# Designing a minibinder for an EVE domain-containing protein from Nocardioides

An aspartate flanked by glycines sits in a loop of the target, an EVE domain-containing protein from Nocardioides. Around it lie other loops and several lysines and arginines, and against this surface rests a helical binder of 72 residues.

Target sequence: MATTIDEGNLGAWLLKCNPAVYDLRAAVDAGVDYVDSWSVRPGYRAEMMAPGQKAVLWVSGDGTRMARGIWGVGWVRGRVRPADAEGAGFWTDQGARRSVRMAIALWIPVLAEPVTVKEIRAAGVTDLEVLRMPQGSNPSWISQAQLAVLEHLLPEWPTEPRGSAK

Starting binder: ESYKDMTPEELKEEFQLVRSGFLENIDEMKGSNKLPRLLELLDEQQSIVDNGMSDIEEMRALWAEYMNLIQG

Structure prediction before any mutation:
Amino acid sequence: MATTIDEGNLGAWLLKCNPAVYDLRAAVDAGVDYVDSWSVRPGYRAEMMAPGQKAVLWVSGDGTRMARGIWGVGWVRGRVRPADAEGAGFWTDQGARRSVRMAIALWIPVLAEPVTVKEIRAAGVTDLEVLRMPQGSNPSWISQAQLAVLEHLLPEWPTEPRGSAK
Amino acid sequence: ESYKDMTPEELKEEFQLVRSGFLENIDEMKGSNKLPRLLELLDEQQSIVDNGMSDIEEMRALWAEYMNLIQG
């Protein structure tokens, strides 16, 4: 039975980046210090996303371009809105054809070193939605219980500058 | 880590988790034009698992194709 997300169980949103779709390595090499937006599927999750909620950047795929795992921790900065072609220079041909047309404003600094899937599983977190149901759309999520364990692997959550709703 | 760095045991464990999650939630894939290929890849990988991970390079290739297709 799928768990419905609410304020009582939400630890953090999780935004999946497949490097075969969006070349995060190239973006970082070009001077991107943090992720400022990501595409999300319209629906109740997107409507729940709000400024001040925790968010992580997750690298998915087969691991050949970048290790799979958490590559950033940060915050939601705004409400969902119609997407545009921001960051188009780093999307692959496969990614440029995606039809998901909503976006969420974020502030997620990219980590110097990822927290890998291997490290996450070794810490006892084996049931993340992103691991169990990789077919799911953005956003995925991390429960409060899961996040409590993961925070032992993560740096302190960065202080978000005072932001305005977007 | 890259699929090329996974041991046979690690890859088998990951495949079984992913297969279980897919089959549990197969209704979400109903009507997808990807579904026939995804099922084929799951079956091919399960056959390799059933044969004791006898062809690890084929398993790695199938797993990588599956993960890129499902997460693309």
């Amino acid at each position: 039975m799928a768990t419905t997300i609410d304020e009582g169980n939400l630890g953090a949103w999780l935004l999946k980046c497949n490097p075969a779709v969006y070349d995060l390595r190239a973006a970082v090499d070009a001077g991107v210090d943090y992720v400022d937006s990501w595409s999300v599927r319209p629906g109740y999750r997107a409507e729940m996303m709000a400024p001040g909620q925790k968010a992580v950047l997750w690298v998915s795929g087969d691991g050949t371009r970048m290790a799979r795992g958490i590559w950033g921790v940060g915050w939601v900065r705004g409400r969902v809105r119609p997407a545009d072609a921001e960051g188009a220079g780093f999307w692959t041909d496969q990614g440029a054809r995606r039809s998901v047309r909503m976006a969420i404003a974020l502030w997620i600094p990219v980590l110097a070193e990822p927290v890998t899937v291997k490290e996450i599983r070794a810490a006892g977190v084996t049931d993340l939605e992103v691991l169990r149901m990789p077919q799911g759309s953005n956003p995925s999520w991390i429960s409060q219980a899961q996040l409590a364990v993961l925070e032992h692997l993560l740096p302190e959550w960065p202080t978000e500058p005072r932001g305005s709703a977007k | 880590e890259s699929y090329k760095d996974m041991t046979p045991e690690e890859l088998k464990e990951e495949f079984q988790l992913v297969r279980s999650g897919f089959l549990e939630n197969i209704d979400e894939m109903k009507g997808s034009n990807k579904l026939p290929r995804l099922l084929e890849l799951l079956d091919e990988q399960q056959s390799i698992v059933d044969n004791g991970m006898s062809d690890i390079e084929e398993m790695r290739a199938l797993w990588a194709e599956y993960m890129n297709l499902i997460q693309g």

Every structure and outcome here is a computer prediction, and none has been checked by experiment. Mutations are always in the binder, and each design is compared with the baseline, the best design up to that point.

## What comes of lysine in place of Leu17, valine in place of Glu28 and tyrosine in place of Met67?

Predicted affinity is lower. In the starting binder, Leu17 rests against the target's Leu131 and Arg132, Met67 against its Pro134, and Glu28 grazes its Gln135. The mutant cannot be placed reliably, though a lysine beside arginine may bring repulsion.

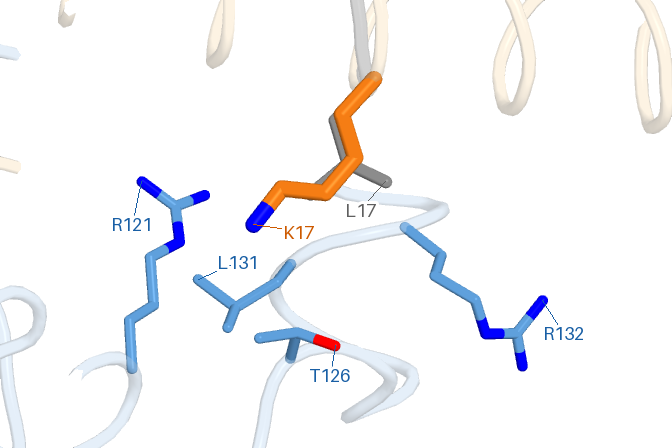
Lysine in place of Leu17, overlaid on the earlier pose near Arg121, Leu131 and Arg132, with the old side chain gray, the new one orange and target residues blue. These views use one predicted model apiece and draw its polar contacts as dashes; a bond that most other predictions lack is treated as absent in the text.

## How does the binder fare with histidine in place of Glu1 and lysine in place of Ala64?

It is a poorer predicted binder, with an uncertain pose. Histidine gives up the negative charge that pairs Glu1 with the target's Lys118, and lysine adds bulk where Ala64 brushes the target's Asp62. Either could be responsible.

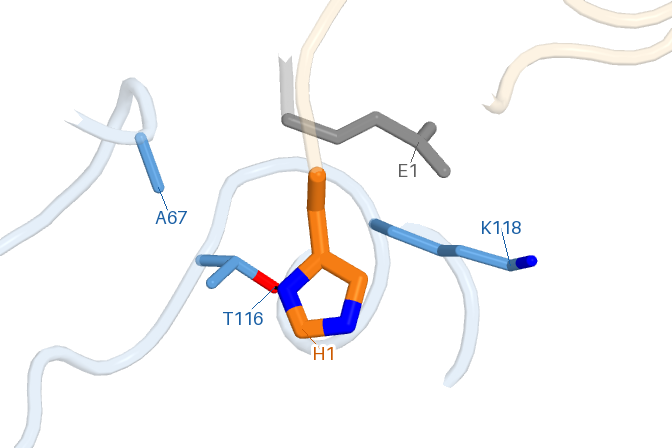
Histidine in place of Glu1, near the target's Thr116 and Lys118.

## What about aspartate in place of Glu1 and tryptophan in place of Glu14?

The pair is predicted to be deleterious, and no dependable pose emerges. Aspartate keeps the charge facing the target's Lys118 but shortens its reach. Tryptophan cannot reproduce the salt bridge from Glu14, in the binder's first helix, to the target's Arg68.

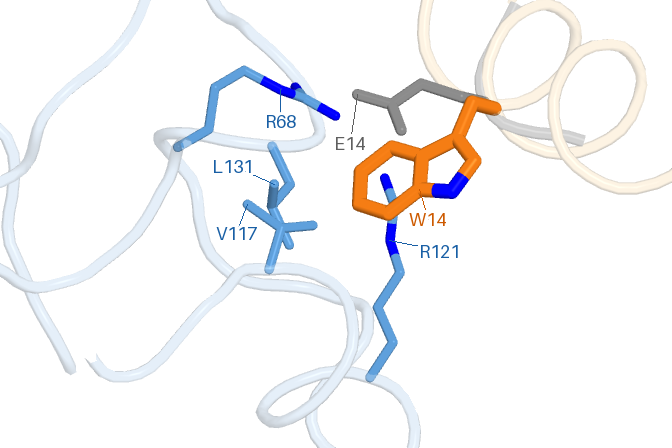
Tryptophan in place of Glu14, overlaid on the earlier pose near the target's Arg68 and Arg121.

## What does valine in place of Tyr3 do?

Predicted affinity is higher, and this design becomes the baseline. Tyr3, in the binder's opening loop, lies against the target's Asp62 and Thr64. Valine loses that packing, and neighboring Ser2 leaves Thr64, but the backbone hydrogen bond to Asp62 survives. The ring seems dispensable, although the contacts do not explain the gain.

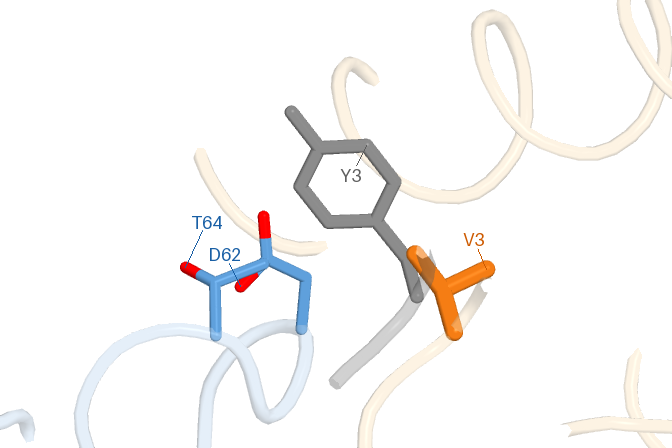
Valine in place of Tyr3, beside the target's Asp62 and Thr64.

## What follows from tyrosine in place of Glu14 and valine in place of Leu17?

Predicted affinity is far lower, and the binder's position becomes uncertain. Tyrosine removes the charge paired with the target's Arg68, while valine shortens the side chain that reaches its Leu131 and Arg132. Their effects cannot be separated.

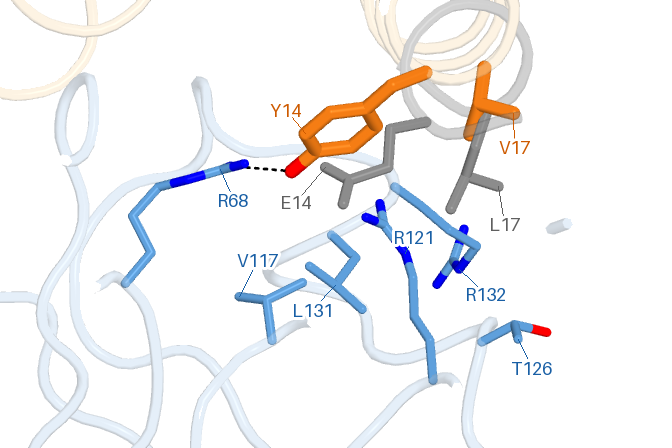
Tyrosine in place of Glu14 and valine in place of Leu17, near the target's Arg68, Leu131 and Arg132.

## What happens with serine in place of Ala64 and phenylalanine in place of Tyr66?

This is a better predicted binder, and both mutations, in the third helix, join the baseline. Serine keeps alanine's packing against the target's Asp62 and adds a hydrogen bond to it. Position 66 has no lasting target contact either way, so serine is the likelier contributor, though it is not tested alone.

Elsewhere, the binder's Phe22 and Asn25 gain hydrogen bonds involving the backbone with the target's Gln135, and its Gln71 gains one to the backbone of Pro134. Glu1 and Leu17 lose packing.

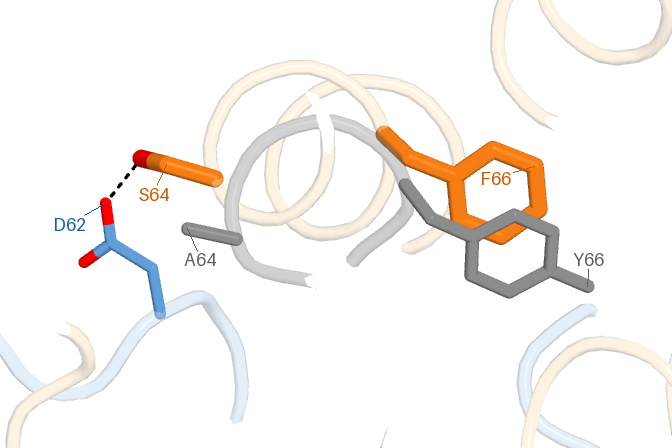
Serine in place of Ala64 and phenylalanine in place of Tyr66, with the target's Asp62.

## How does glutamate in place of Met29 turn out?

It is predicted to be deleterious. Both side chains lie against the target's Gln135, but with glutamate the binder's Ile70 loses its hold on that residue. A charge may suit this packing less well than methionine does.

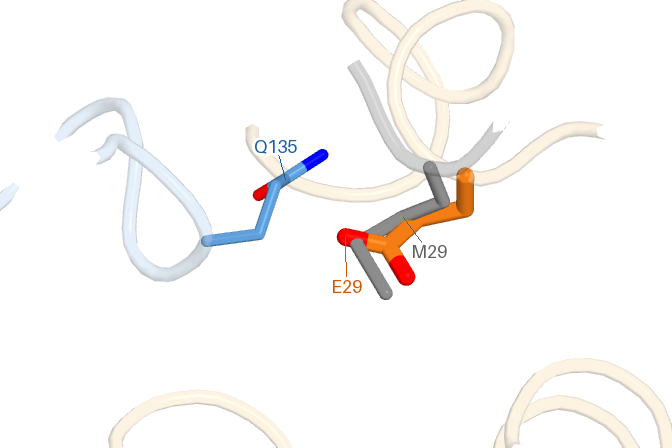
Glutamate in place of Met29, beside the target's Gln135.

## What about glycine in place of Phe22, histidine in place of Trp63 and aspartate in place of Gly72?

Predicted affinity is lower, and the pose shifts. Glycine loses the backbone hydrogen bond from position 22 to the target's Gln135. Histidine gives up tryptophan's packing on the target's Asp62 and Arg68, and aspartate finds no steady partner. The binder's Asn25 and Gln71 also lose hydrogen bonds, despite new packing elsewhere. Glycine may loosen the first helix, but no mutation is isolated.

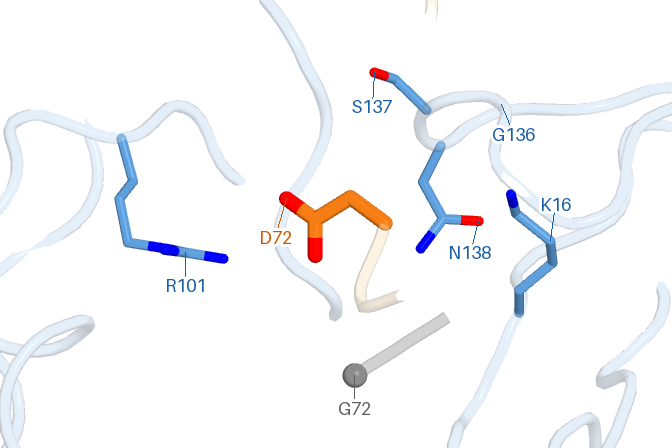
Aspartate in place of Gly72 near the target's Lys16 and Arg101, with the old binder overlaid on the new pose.

## What comes of glutamine in place of Glu1, methionine in place of Leu17 and serine in place of Phe22?

The result is a much poorer predicted binder. Position 1 still only skims the target, methionine packs against the target's Leu131 and Arg132, and serine hydrogen-bonds to its Gln135. However, the binder's Asn25 and Gln71 lose hydrogen bonds to the target's Gln135 and Gly61, respectively. Removing the Phe22 ring may unsettle this region.

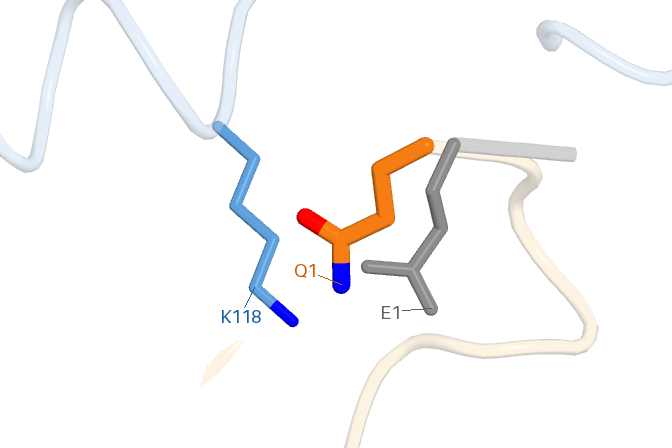
Glutamine in place of Glu1, near the target's Lys118.

## What happens with aspartate in place of Glu28, valine in place of Met67 and serine in place of Asn68?

Together they are predicted to be deleterious. Valine keeps contact with the target's Gly61 and adds Asp62. Aspartate, however, loses Glu28's packing on the target's Met133, and serine loses Asn68's hydrogen bonds to the target's Asn18 and Asp62. Both may simply be too short.

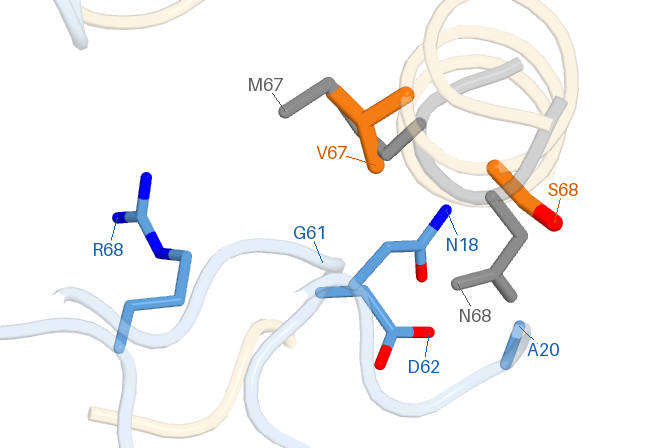
Valine in place of Met67 and serine in place of Asn68, near the target's Asn18, Gly61 and Asp62.

## What does arginine in place of Glu14 do?

Predicted affinity is far lower, with no trustworthy pose. In the baseline, Glu14 forms salt bridges with the target's Arg68 and Arg121. Reversing its charge probably turns attraction into repulsion, and this mutation alone is enough to cause the drop.

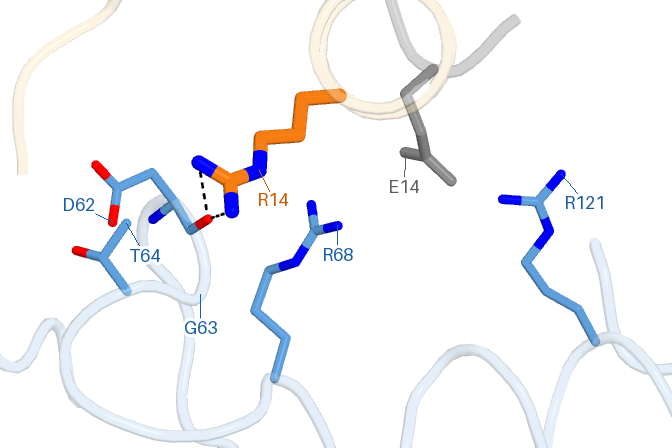
Arginine in place of Glu14, near the target's Arg68 and Arg121.

## How does tyrosine in place of Asn33 fare?

It is predicted to be neutral, and the baseline stays. Neither side chain at this loop position touches the target consistently, which probably explains the tolerance.

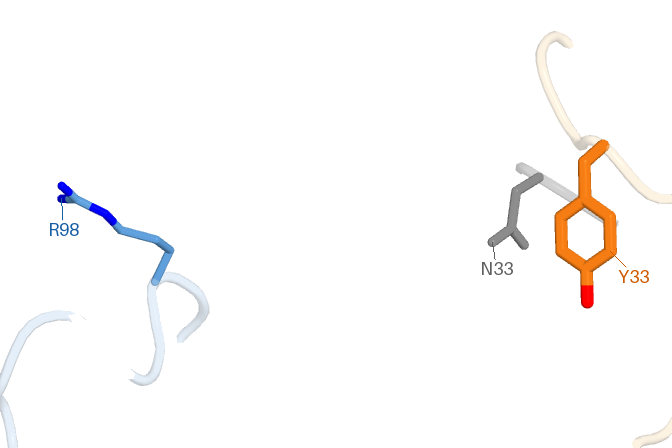
Tyrosine in place of Asn33, with the target's Arg98.

## What follows from asparagine in place of Gly21 and tyrosine in place of Gln71?

This is a far poorer predicted binder that cannot be placed with confidence. Gly21 lies close to the target's Arg132, Pro134 and Gln135, where a side chain may not fit. Gln71 rests on the target's Ser60 and hydrogen-bonds with its Asn18, Gly61 and Pro134, a polar niche that a ring could crowd.

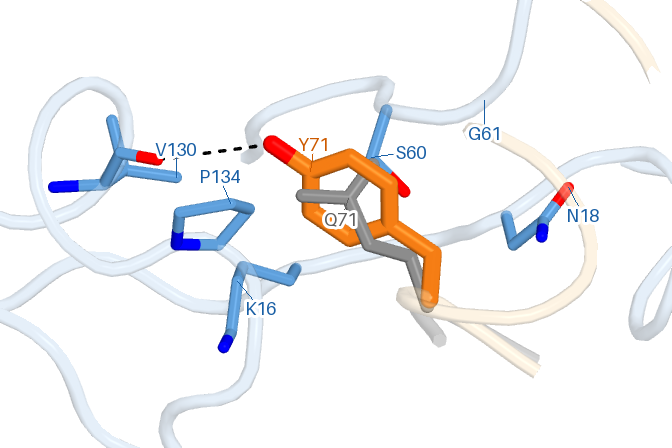
Tyrosine in place of Gln71, among the target's Lys16, Asn18, Ser60 and Pro134.

## What about arginine in place of Glu14, methionine in place of Asn33 and glutamine in place of Ile70?

Predicted affinity is much lower, and the pose is unresolved. Ile70 normally packs against the target's Pro134 and Gln135, while Asn33 has no regular partner. Arginine at position 14 causes a large drop by itself, so little can be learned about the other mutations.

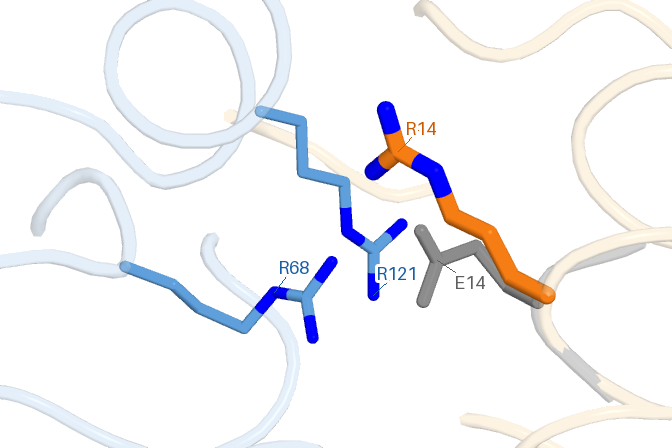
Arginine in place of Glu14, overlaid on the earlier pose near the target's Arg68 and Arg121.

## How does the binder fare with asparagine in place of Ser2, tyrosine in place of Glu14 and tyrosine in place of Gln71?

The set is predicted to be strongly deleterious and yields no reliable pose. Ser2 only brushes the target's Asp62 loop. The tyrosines are likelier causes, since one removes the charge facing the target's arginines and the other replaces a well-connected polar residue.

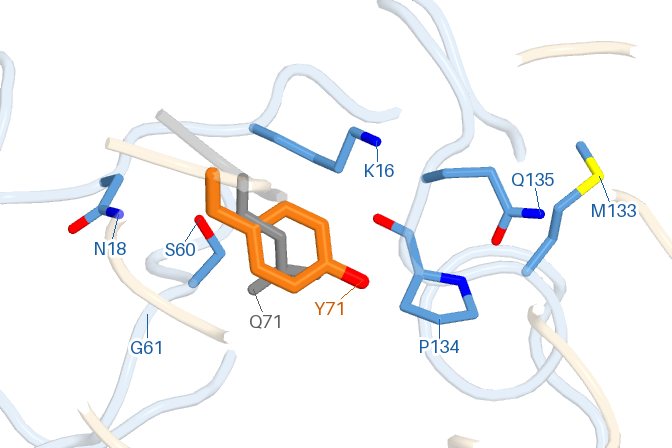
Tyrosine in place of Gln71, overlaid on the earlier pose near the target's Asn18, Ser60 and Pro134.

## What comes of glutamate in place of Phe22?

Predicted affinity is far lower, and the binding position is uncertain. Phe22 hydrogen-bonds to the target's Gln135 through its backbone, which glutamate could also do. Together with the glycine and serine designs, this suggests that the large nonpolar side chain matters, perhaps by holding the helix in position.

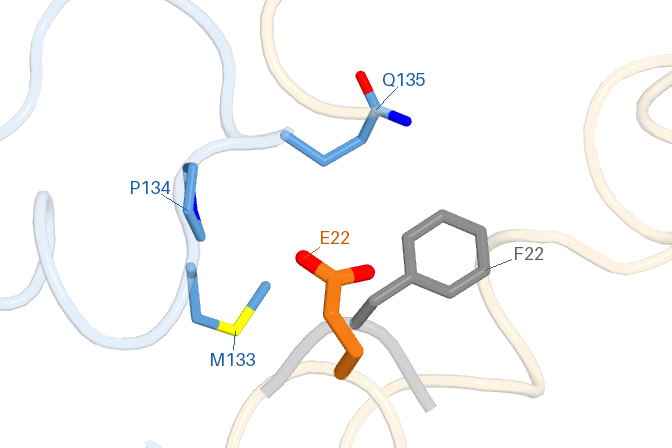
Glutamate in place of Phe22, near the target's Met133, Pro134 and Gln135.

## What does proline in place of Leu17 do?

It makes a poorer predicted binder. Leucine only grazes the target's Arg121, and proline adds faint contact with its Leu131 and Arg132. The binder's Val3 loses its backbone hydrogen bond to the target's Asp62, perhaps because proline distorts the first helix.

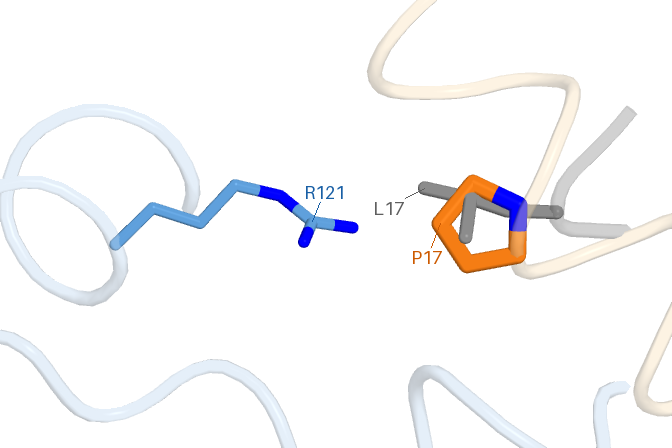
Proline in place of Leu17, near the target's Arg121.

## How does phenylalanine in place of Met6 turn out?

Predicted affinity is about the same, so the baseline is kept. Either side chain in this loop makes only glancing contact with the target's Arg68. The binder's Met67 gains packing on the target's Asp62, without evident benefit.

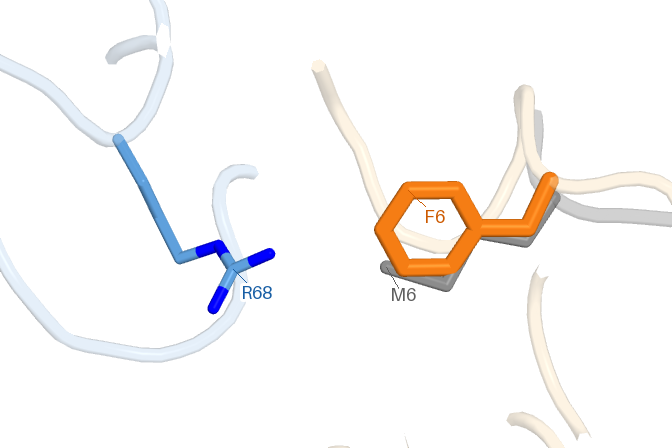
Phenylalanine in place of Met6, near the target's Arg68.

## What happens with histidine in place of Trp63, aspartate in place of Gln71 and isoleucine in place of Gly72?

Predicted affinity is far higher, and all three mutations enter the baseline. Aspartate trades glutamine's hydrogen bonds to the backbone of the target's Gly61 and Pro134 for a salt bridge with its Lys16, and hydrogen-bonds to its Asn18 and Ser60. The binder's Met67 also gains a backbone hydrogen bond to Asn18.

Histidine loses tryptophan's packing on the target's Asp62 and Arg68, and isoleucine just brushes its Val21. The new charge pair is therefore the most plausible cause, though aspartate is not tested alone.

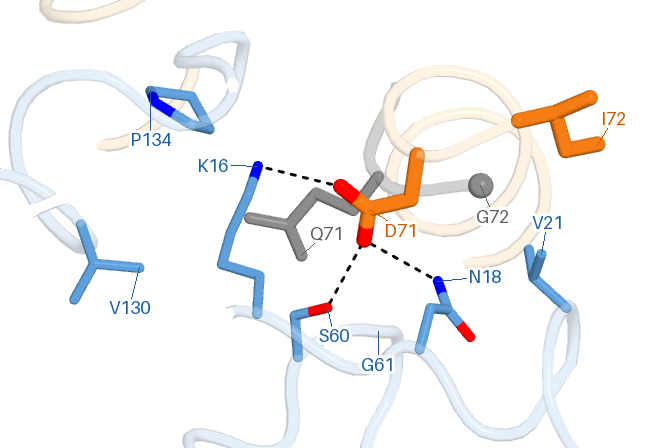
Aspartate in place of Gln71 and isoleucine in place of Gly72, near the target's Lys16, Asn18, Val21 and Ser60.

## Which design comes out best?

The best carries Val3, His63, Ser64, Phe66, Asp71 and Ile72. Its predicted affinity is far higher than the starting binder's, and its interface is modelled with confidence.

Final binder: ESVKDMTPEELKEEFQLVRSGFLENIDEMKGSNKLPRLLELLDEQQSIVDNGMSDIEEMRALHSEFMNLIDI

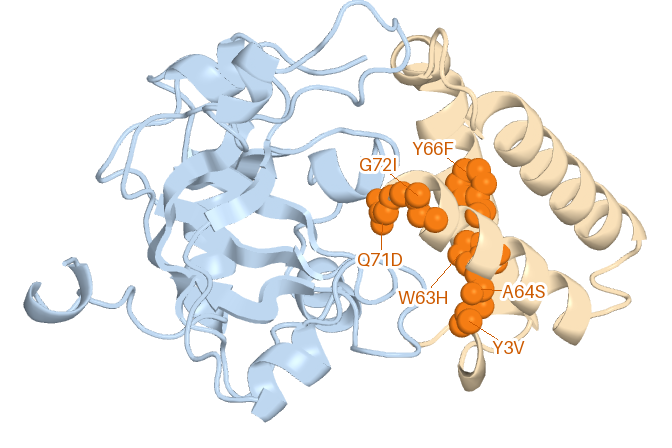
The final complex, with the target pale blue, the binder pale orange and the mutated side chains as orange spheres.

## What does this target want from a binder?

The predictions favor acidic side chains facing the target's basic ones: Glu14 against Arg68 and Arg121, Asp71 against Lys16, and Glu1, which finally pairs with Arg68. The target's Asp62 appears suited by the backbone of a compact Val3 and the small hydroxyl side chain of Ser64, while the binder's Asn68 supplies a hydrogen bond to the target's Asn18.

Along the target's stretch from Met133 to Gln135, the predictions favor packing by Phe22, Met29 and Ile70, supported by Asn25 and Glu28. Binder positions 6 and 33 tolerate the aromatic residues tried. The mutations to avoid are a positive charge at 14, glutamate at 22 or 29 and proline at 17. On less direct evidence, the predictions also disfavor aromatic rings at 14 or 71 and small residues at 22.